# Tuning a nanobody against an EthD domain-containing protein

The target is an EthD domain-containing protein from leotiomyceta.

Target sequence: MVYKVMVLAGRKDGITHDYFKSRYEQHMHLMAKLAGDAAPLKHTRWYPKHEGPDDKPVFLAGSPDSMFHDVIAEITCESEEAFGAFVQSLNTDEAKAAIAADEAGFWDRKRQSVVVIGNVEVWEGKEN

Starting nanobody, numbered sequentially along the chain: QVQLVESGGGSVQAGGSLRLSCAASGSTSSLSVMGWFRQAPGKEREGVAALVTALGRAYYADSVKGRFTVSLDNAKNTVYLQMNSLKPEDTALYYCAASRRGSLLYLSEDLYDYWGQGTQVTVSA

Modelled complex:
Amino acid sequence: MVYKVMVLAGRKDGITHDYFKSRYEQHMHLMAKLAGDAAPLKHTRWYPKHEGPDDKPVFLAGSPDSMFHDVIAEITCESEEAFGAFVQSLNTDEAKAAIAADEAGFWDRKRQSVVVIGNVEVWEGKEN
Amino acid sequence: QVQLVESGGGSVQAGGSLRLSCAASGSTSSLSVMGWFRQAPGKEREGVAALVTALGRAYYADSVKGRFTVSLDNAKNTVYLQMNSLKPEDTALYYCAASRRGSLLYLSEDLYDYWGQGTQVTVSA
């Protein structure tokens, strides 16, 4: 049974959404390198569209005050044990130092959440 | 506000064991992780072990794997660090720490907002 985890993250003050997105994509290469064989099966990233002079998400409903994330990501691993091994690989002395140094340039840890995804239910729309 | 109080430190000969305790009080219900850090004289503080509270999953520094075990007593809001097969290089001031933040870098001190005052562990040859 695959194991899924959601990551919500946001940018440091003083940078743009596009800069955050560029750095987050670069950061994914570092993560893959450091994790090696412990890397997850899949890492999906959704970047909410941002625009305007305040560089805010484009809301179809809701408030800018309630949504401050620059990326919503899903990590998929073979099992909870595989996810544990992935996280352990990030917490070696070398890996955690490299990751923390890279994150310091763009990532606001105060805006980050990491949540286990329990169930995934899908409504398939009309196919014809 | 979270308050963390460590206890259980002391002196022991190499090969011995100690159990550290960290009692948490205050607004503890939303803490996502509790960890143990240590600082030897003249060195930077380093992560030792961390426990993700919702999963009961622990992560350890390479230098202590197989020797140290972290556990949680939810009823007492107390996290423990069982230290076995102690070595002189384990001598340090040991701190309990806690966080509400969502990072996977559980052994990085930058994750943690709440810190105890520390308890001294001394391991003689």

All structures and outcomes here are computed predictions, and none is a measurement.

## 1. R57W

The CDR2 mutation R57W is predicted to weaken binding relative to the starting design, our first reference. Arg57 rests against Gly84 in a target helix. Tryptophan keeps this contact and adds packing and a hydrogen bond with the target's Glu80. However, the binder's Tyr59 leaves Gly84, and its Tyr60 loses a backbone hydrogen bond to the target's Gln88. The rigid ring may gain its contacts at its neighbours' expense, so Arg57 stays.

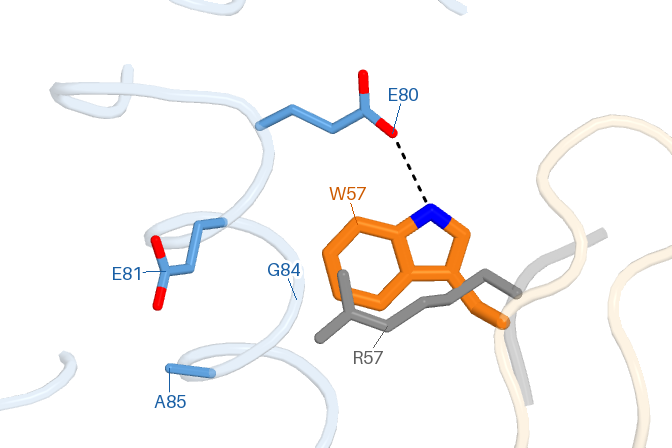
R57W, with the old side chain in gray, the new one in orange, and target residues Glu80, Glu81, Gly84 and Ala85 in blue. Throughout, dashed lines are the polar contacts of just the one model drawn; some don't hold up in repeat predictions, and the text doesn't count them.

## 2. S103L

With S103L in CDR3, the variant scores far below the reference. Serine and leucine both only graze the target's Gln112 and Val114, so the contacts do not explain the drop. The loop may need a small or polar residue here, and Ser103 is retained.

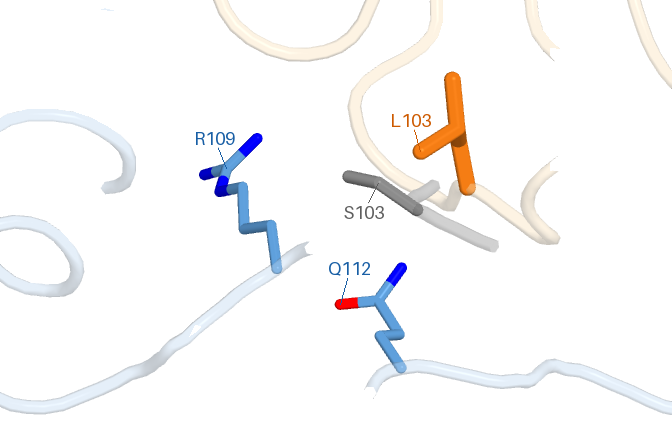
S103L beside target residues Arg109 and Gln112.

## 3. L107N

L107N, also in CDR3, is expected to reduce affinity sharply. Leu107 lies against the target's Asn91 and hydrogen-bonds through its backbone to Asn91 and Lys96. With asparagine, the nanobody cannot be placed reliably on the target. The two side chains are similar in size, which suggests that leucine's shape or hydrophobicity helps position the backbone. The mutation is discarded.

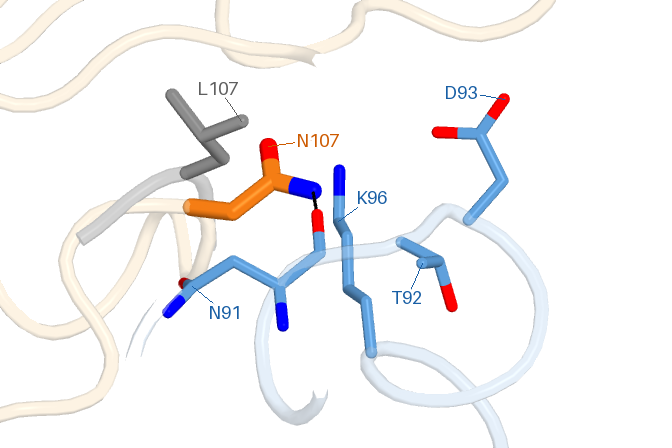
L107N with target residues Asn91, Thr92, Asp93 and Lys96.

## 4. L104N

The CDR3 mutation L104N is predicted to be very harmful. Leu104 nestles among the target's Phe83, Val87 and Val114, while its backbone bonds to Asn91. The asparagine variant yields no trustworthy binding arrangement. Burying an amide in this nonpolar patch would probably strip away its water without offering replacement hydrogen bonds. The reference is unchanged.

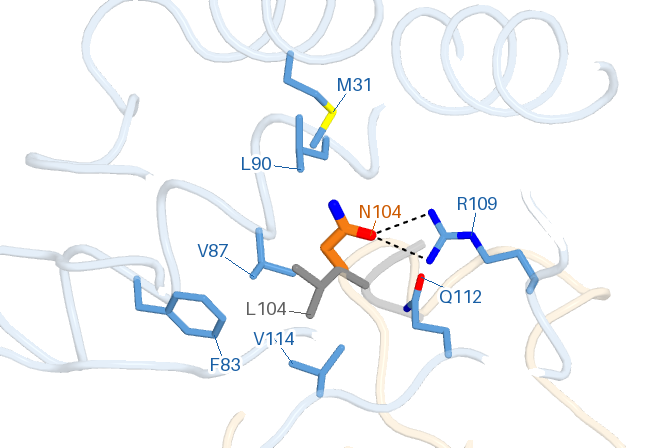
L104N amid target residues including Phe83, Val87, Leu90 and Val114.

## 5. T53V and R101G

Together, T53V in CDR2 and R101G in CDR3 are predicted to strengthen binding. Neither threonine nor valine at position 53 touches the target consistently. Glycine at 101 gives up arginine's contact with the target's Lys110, while the binder's Ser103 now meets the target's Arg109. Removing a positive charge near these basic residues may help, as may added loop flexibility, but neither mutation can be credited alone. Both enter the new reference.

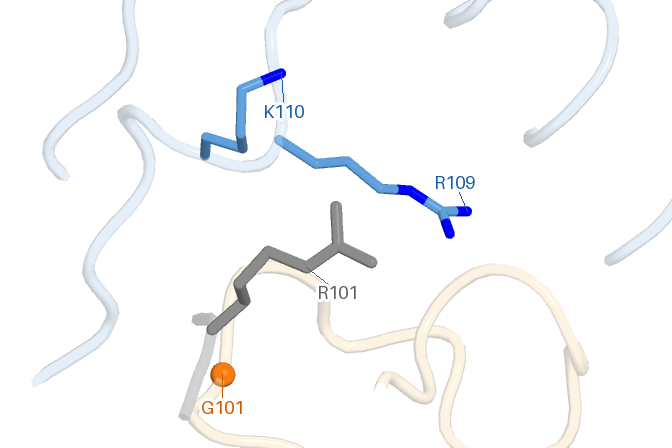
R101G near target residues Arg109 and Lys110.

## 6. S32I

Adding S32I in CDR1 gives a variant that scores above the reference. Neither residue makes lasting contact with the target, so the interface offers no direct explanation. Isoleucine might support the binding loops from within the nanobody. Ile32 is carried forward.

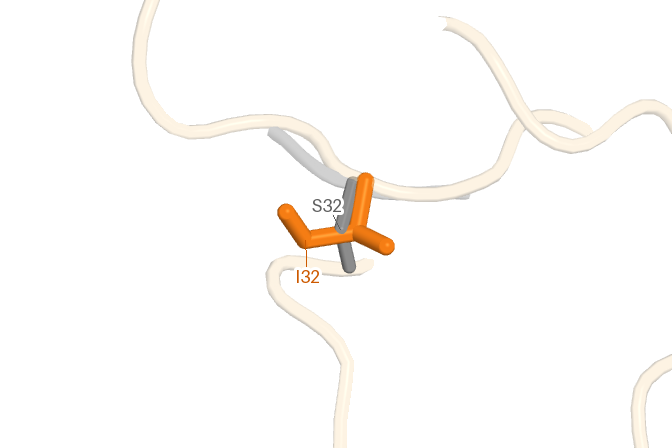
S32I, with no target residue close enough to be drawn.

## 7. S108M

S108M in CDR3 is expected to enhance affinity. Serine only brushes the target's Lys96, whereas the longer methionine settles against it. Lysine has a hydrocarbon stem beneath its charged tip, and covering that stem is a plausible source of the gain. Although the binder's framework residue Lys65 loses contact with the target's Gln88, this variant becomes the reference.

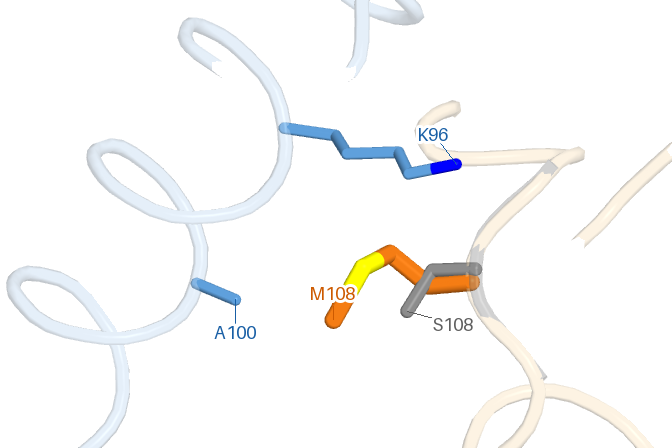
S108M beside target residues Lys96 and Ala100.

## 8. L105I and L107D

The CDR3 pair L105I and L107D is predicted to diminish binding greatly. Leu105 fits against the target's Leu90, Lys96, Ile99 and Ala100, and isoleucine no longer reaches Ala100. Asp107 forms a salt bridge with Lys96 but loses leucine's backbone bonds to Asn91 and Lys96.

Other contacts shift too. The binder's Leu104 exchanges the target's Val114 for Phe83, and the binder's Asp62 approaches the target's Asp93, bonding to its backbone despite their shared charge. The salt bridge apparently cannot offset this rearrangement, though the blame cannot be divided between the mutations. Neither is kept.

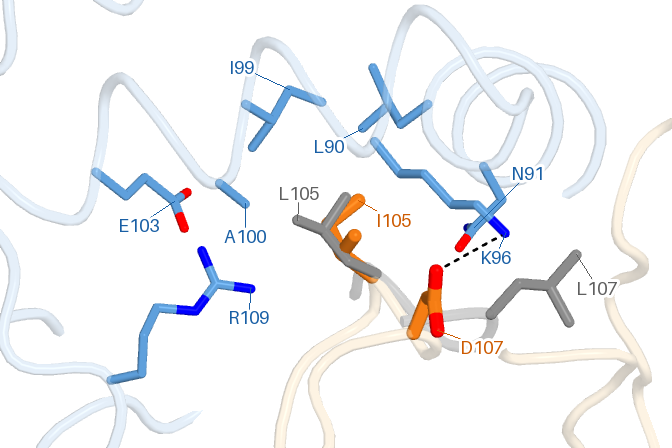
L105I and L107D with target residues including Leu90, Asn91, Lys96, Ile99 and Ala100.

## 9. Y106M and L107T

A variant carrying Y106M and L107T in CDR3 scores well below the reference. Methionine keeps Tyr106's backbone bond to the target's Asn91 but loses its packing against Val87. Threonine hydrogen-bonds to Asn91 and Lys96, yet lacks leucine's packing against Asn91 and its backbone bond to Lys96. The binder's Leu104 also slips from the target's Val87 toward Leu90. Polar contacts seem a poor exchange for a close fit, although either mutation could be responsible. Both are dropped.

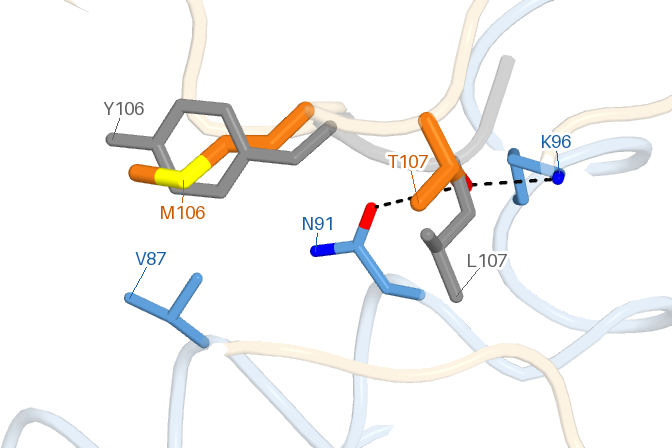
Y106M and L107T around target residues Val87, Asn91 and Lys96.

## 10. L55I

L55I in CDR2 is predicted to be harmless, with no clear benefit. Leucine skims Tyr3 on a target strand, and isoleucine skims both Tyr3 and Glu80. At the rim of the interface, moving a side chain's branch point probably matters little. The reference keeps Leu55.

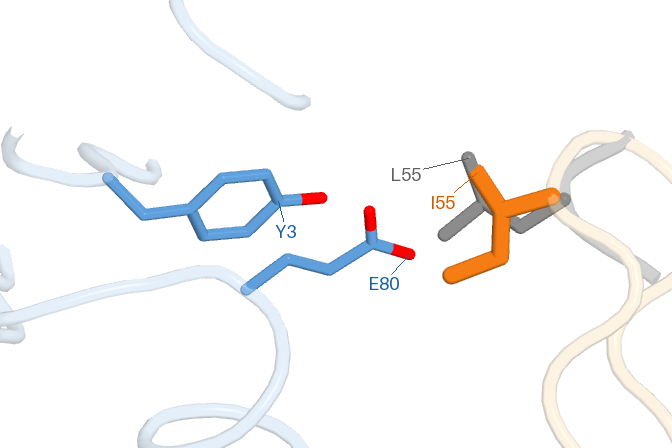
L55I near target residues Tyr3 and Glu80.

## 11. Y59I

The CDR2 variant Y59I scores about level with the reference. Tyr59 lies along a target helix, covering Gly84, Val87 and Gln88. Isoleucine instead touches Gln88 and Asn91, and the binder's Leu104 loses contact with Val87. An aromatic ring therefore seems dispensable if another hydrophobic group can lean on the helix. With nothing gained, Tyr59 stays.

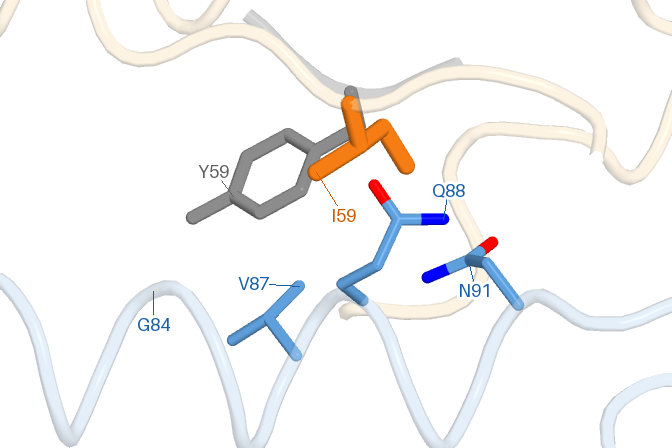
Y59I alongside target residues Gly84, Val87, Gln88 and Asn91.

## 12. L104V and Y106Q

Combining L104V and Y106Q in CDR3 is predicted to weaken binding severely. The shorter valine still touches the target's Val87 but falls short of Val114. Glutamine adds a hydrogen bond to Asn91 while giving up tyrosine's contact with Val87. Both positions keep their backbone bonds to Asn91, which points to lost hydrophobic packing as the cost, without showing which mutation matters more. The pair is set aside.

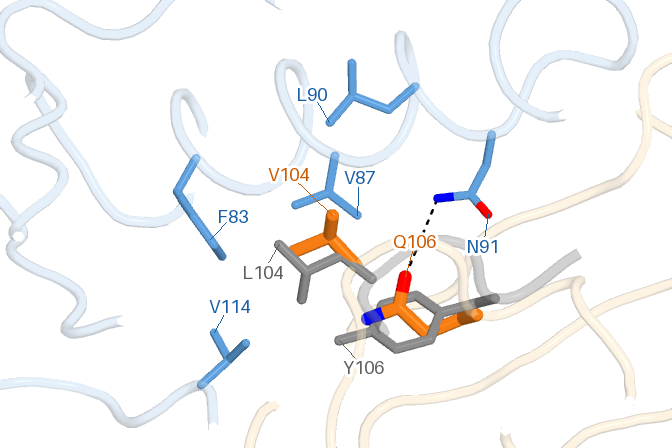
L104V and Y106Q with target residues Phe83, Val87, Leu90, Asn91 and Val114.

## 13. M108D

M108D is expected to leave affinity roughly unchanged. Like methionine, aspartate rests against the target's Lys96, so this CDR3 contact seems not to require a hydrophobic residue. Asp108 also forms a salt bridge with the target's Arg109, but the binder's Asp110 loses its own bridge to that arginine. The ion pair has effectively moved, which may explain the tie. Met108 remains.

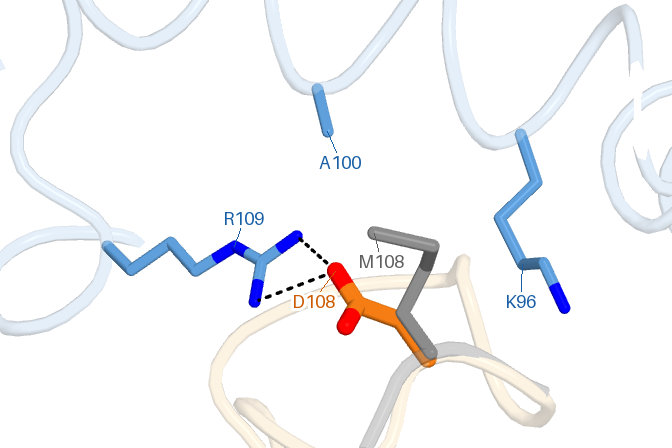
M108D with target residues Lys96, Ala100 and Arg109.

## 14. Y59N

Y59N is predicted to diminish binding. Asparagine hydrogen-bonds to the backbone of the target's Gln88 but abandons tyrosine's packing along Gly84, Val87 and Gln88. The binder's Leu104 also leaves Val87, but that happened with Y59I at no clear cost. The likelier problem is that asparagine, unlike isoleucine, supplies no packing of its own against the helix. Tyr59 is retained.

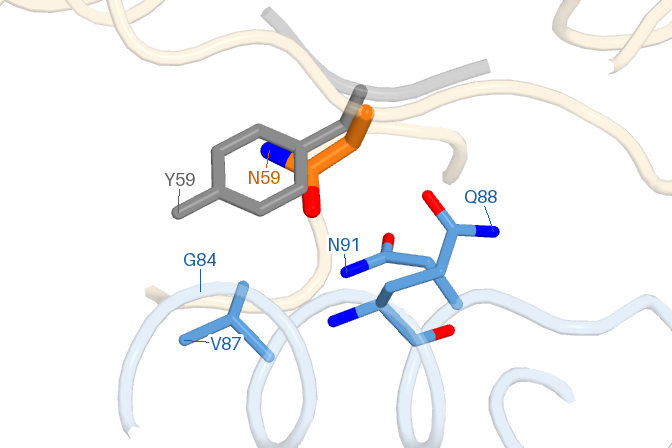
Y59N alongside target residues Gly84, Val87, Gln88 and Asn91.

## 15. L104A

On its own, L104A is expected to reduce affinity greatly. Alanine preserves the backbone bond to the target's Asn91 but reaches neither Val87 nor Val114, and the binder's Arg57 lifts off the target's Gly84. Read alongside L104N, this suggests that position 104 needs both nonpolar character and enough length to fill the patch. Leu104 stays.

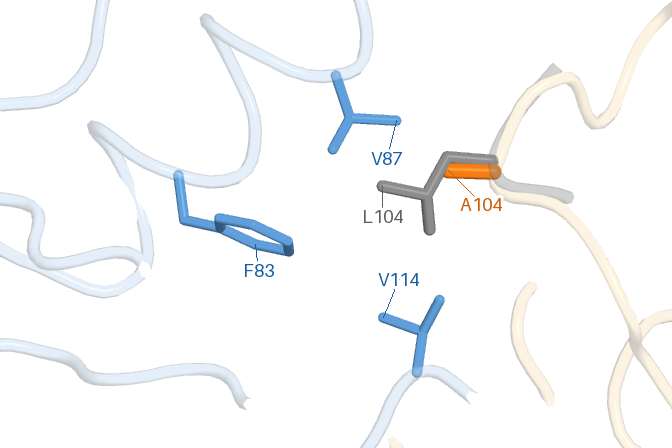
L104A facing target residues Phe83, Val87 and Val114.

## 16. L107G

The L107G variant scores far below the reference. Glycine merely grazes the target's Lys96, and both the packing against Asn91 and the backbone bonds to Asn91 and Lys96 disappear. As in variants 8 and 9, the binder's Asp62 ends up near the target's like-charged Asp93, suggesting a shifted pose. Glycine has the backbone groups to make those bonds, so leucine's side chain probably holds them in position. The reference stands.

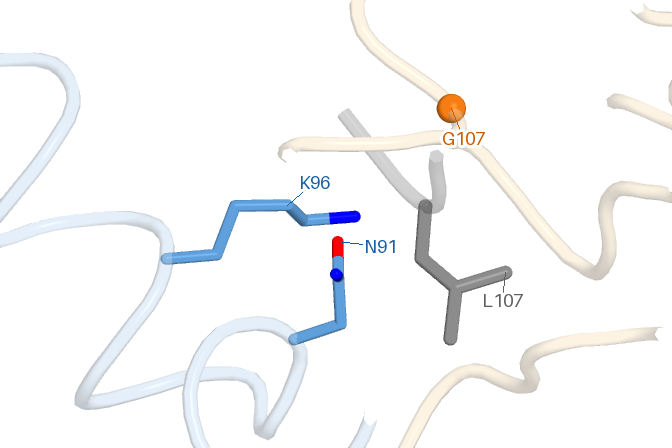
L107G beside target residues Asn91 and Lys96.

## 17. L107R and L111I

L107R with L111I, both in CDR3, is predicted to be highly harmful. In the reference, Leu107 engages the target's Asn91 and Lys96, while Leu111 only brushes Arg109. The variant has no dependable modelled placement, so its contacts cannot be compared. Arginine near Lys96 could be repelled, and other replacements of Leu107 also fare badly, but a contribution from L111I cannot be excluded. Neither mutation is adopted.

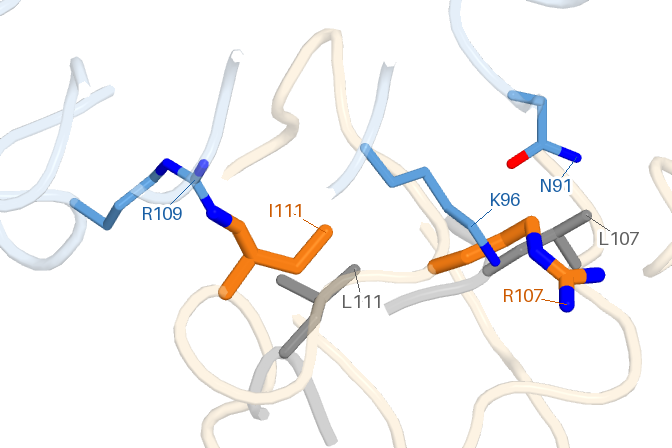
L107R and L111I with target residues Asn91, Lys96 and Arg109.

## The resulting design

The best design overall is variant 7, which carries S32I, T53V, R101G and S108M. It scores far above the starting nanobody, and its interface is predicted with confidence.

Final sequence: QVQLVESGGGSVQAGGSLRLSCAASGSTSSLIVMGWFRQAPGKEREGVAALVVALGRAYYADSVKGRFTVSLDNAKNTVYLQMNSLKPEDTALYYCAASRGGSLLYLMEDLYDYWGQGTQVTVSA

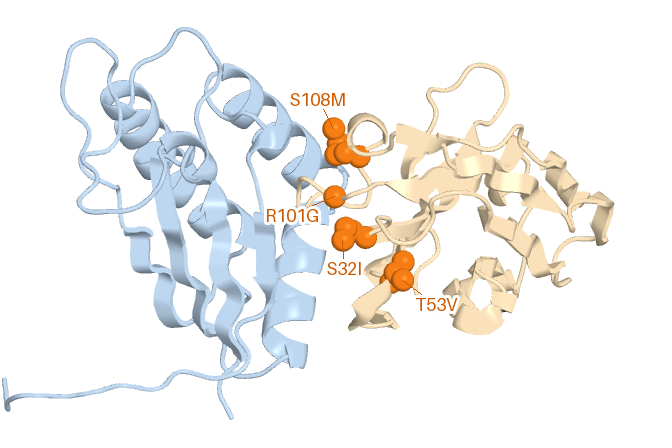
The final complex, with the target in pale blue, the binder in pale orange, and side chains that differ from the start as orange spheres.

## What this target wants from a binder

The predictions favor an intact CDR3 core from Leu104 to Leu107. Leu104 covers the target's Val87 and Val114, Leu105 fits against Leu90, Lys96, Ile99 and Ala100, and Tyr106 rests on Val87. The backbones of Leu104, Tyr106 and Leu107 all bond to the target's Asn91, and that of Leu107 also reaches Lys96. The case for leucine is strongest at 104 and 107, since positions 105 and 106 are changed only alongside other mutations.

Around this core, the predictions favor serine over leucine at binder position 103, arginine over tryptophan at 57, and tyrosine or isoleucine at 59. Position 108 does best with a side chain that reaches the target's Lys96, whether methionine or aspartate, and an acidic residue at 108 or 110 can pair with the target's Arg109. Backbone bonds from the binder's Tyr60 and Gly102 to the target's Gln88 and Gln112 complete the interface. Ile32 and the Val53 and Gly101 pair are also favored, despite making no persistent target contact.

The changes to avoid are those that shrink the core leucines, make them polar, or trade close packing for an extra hydrogen bond or salt bridge. In these predictions, new polar contacts do not make up for a poorer fit.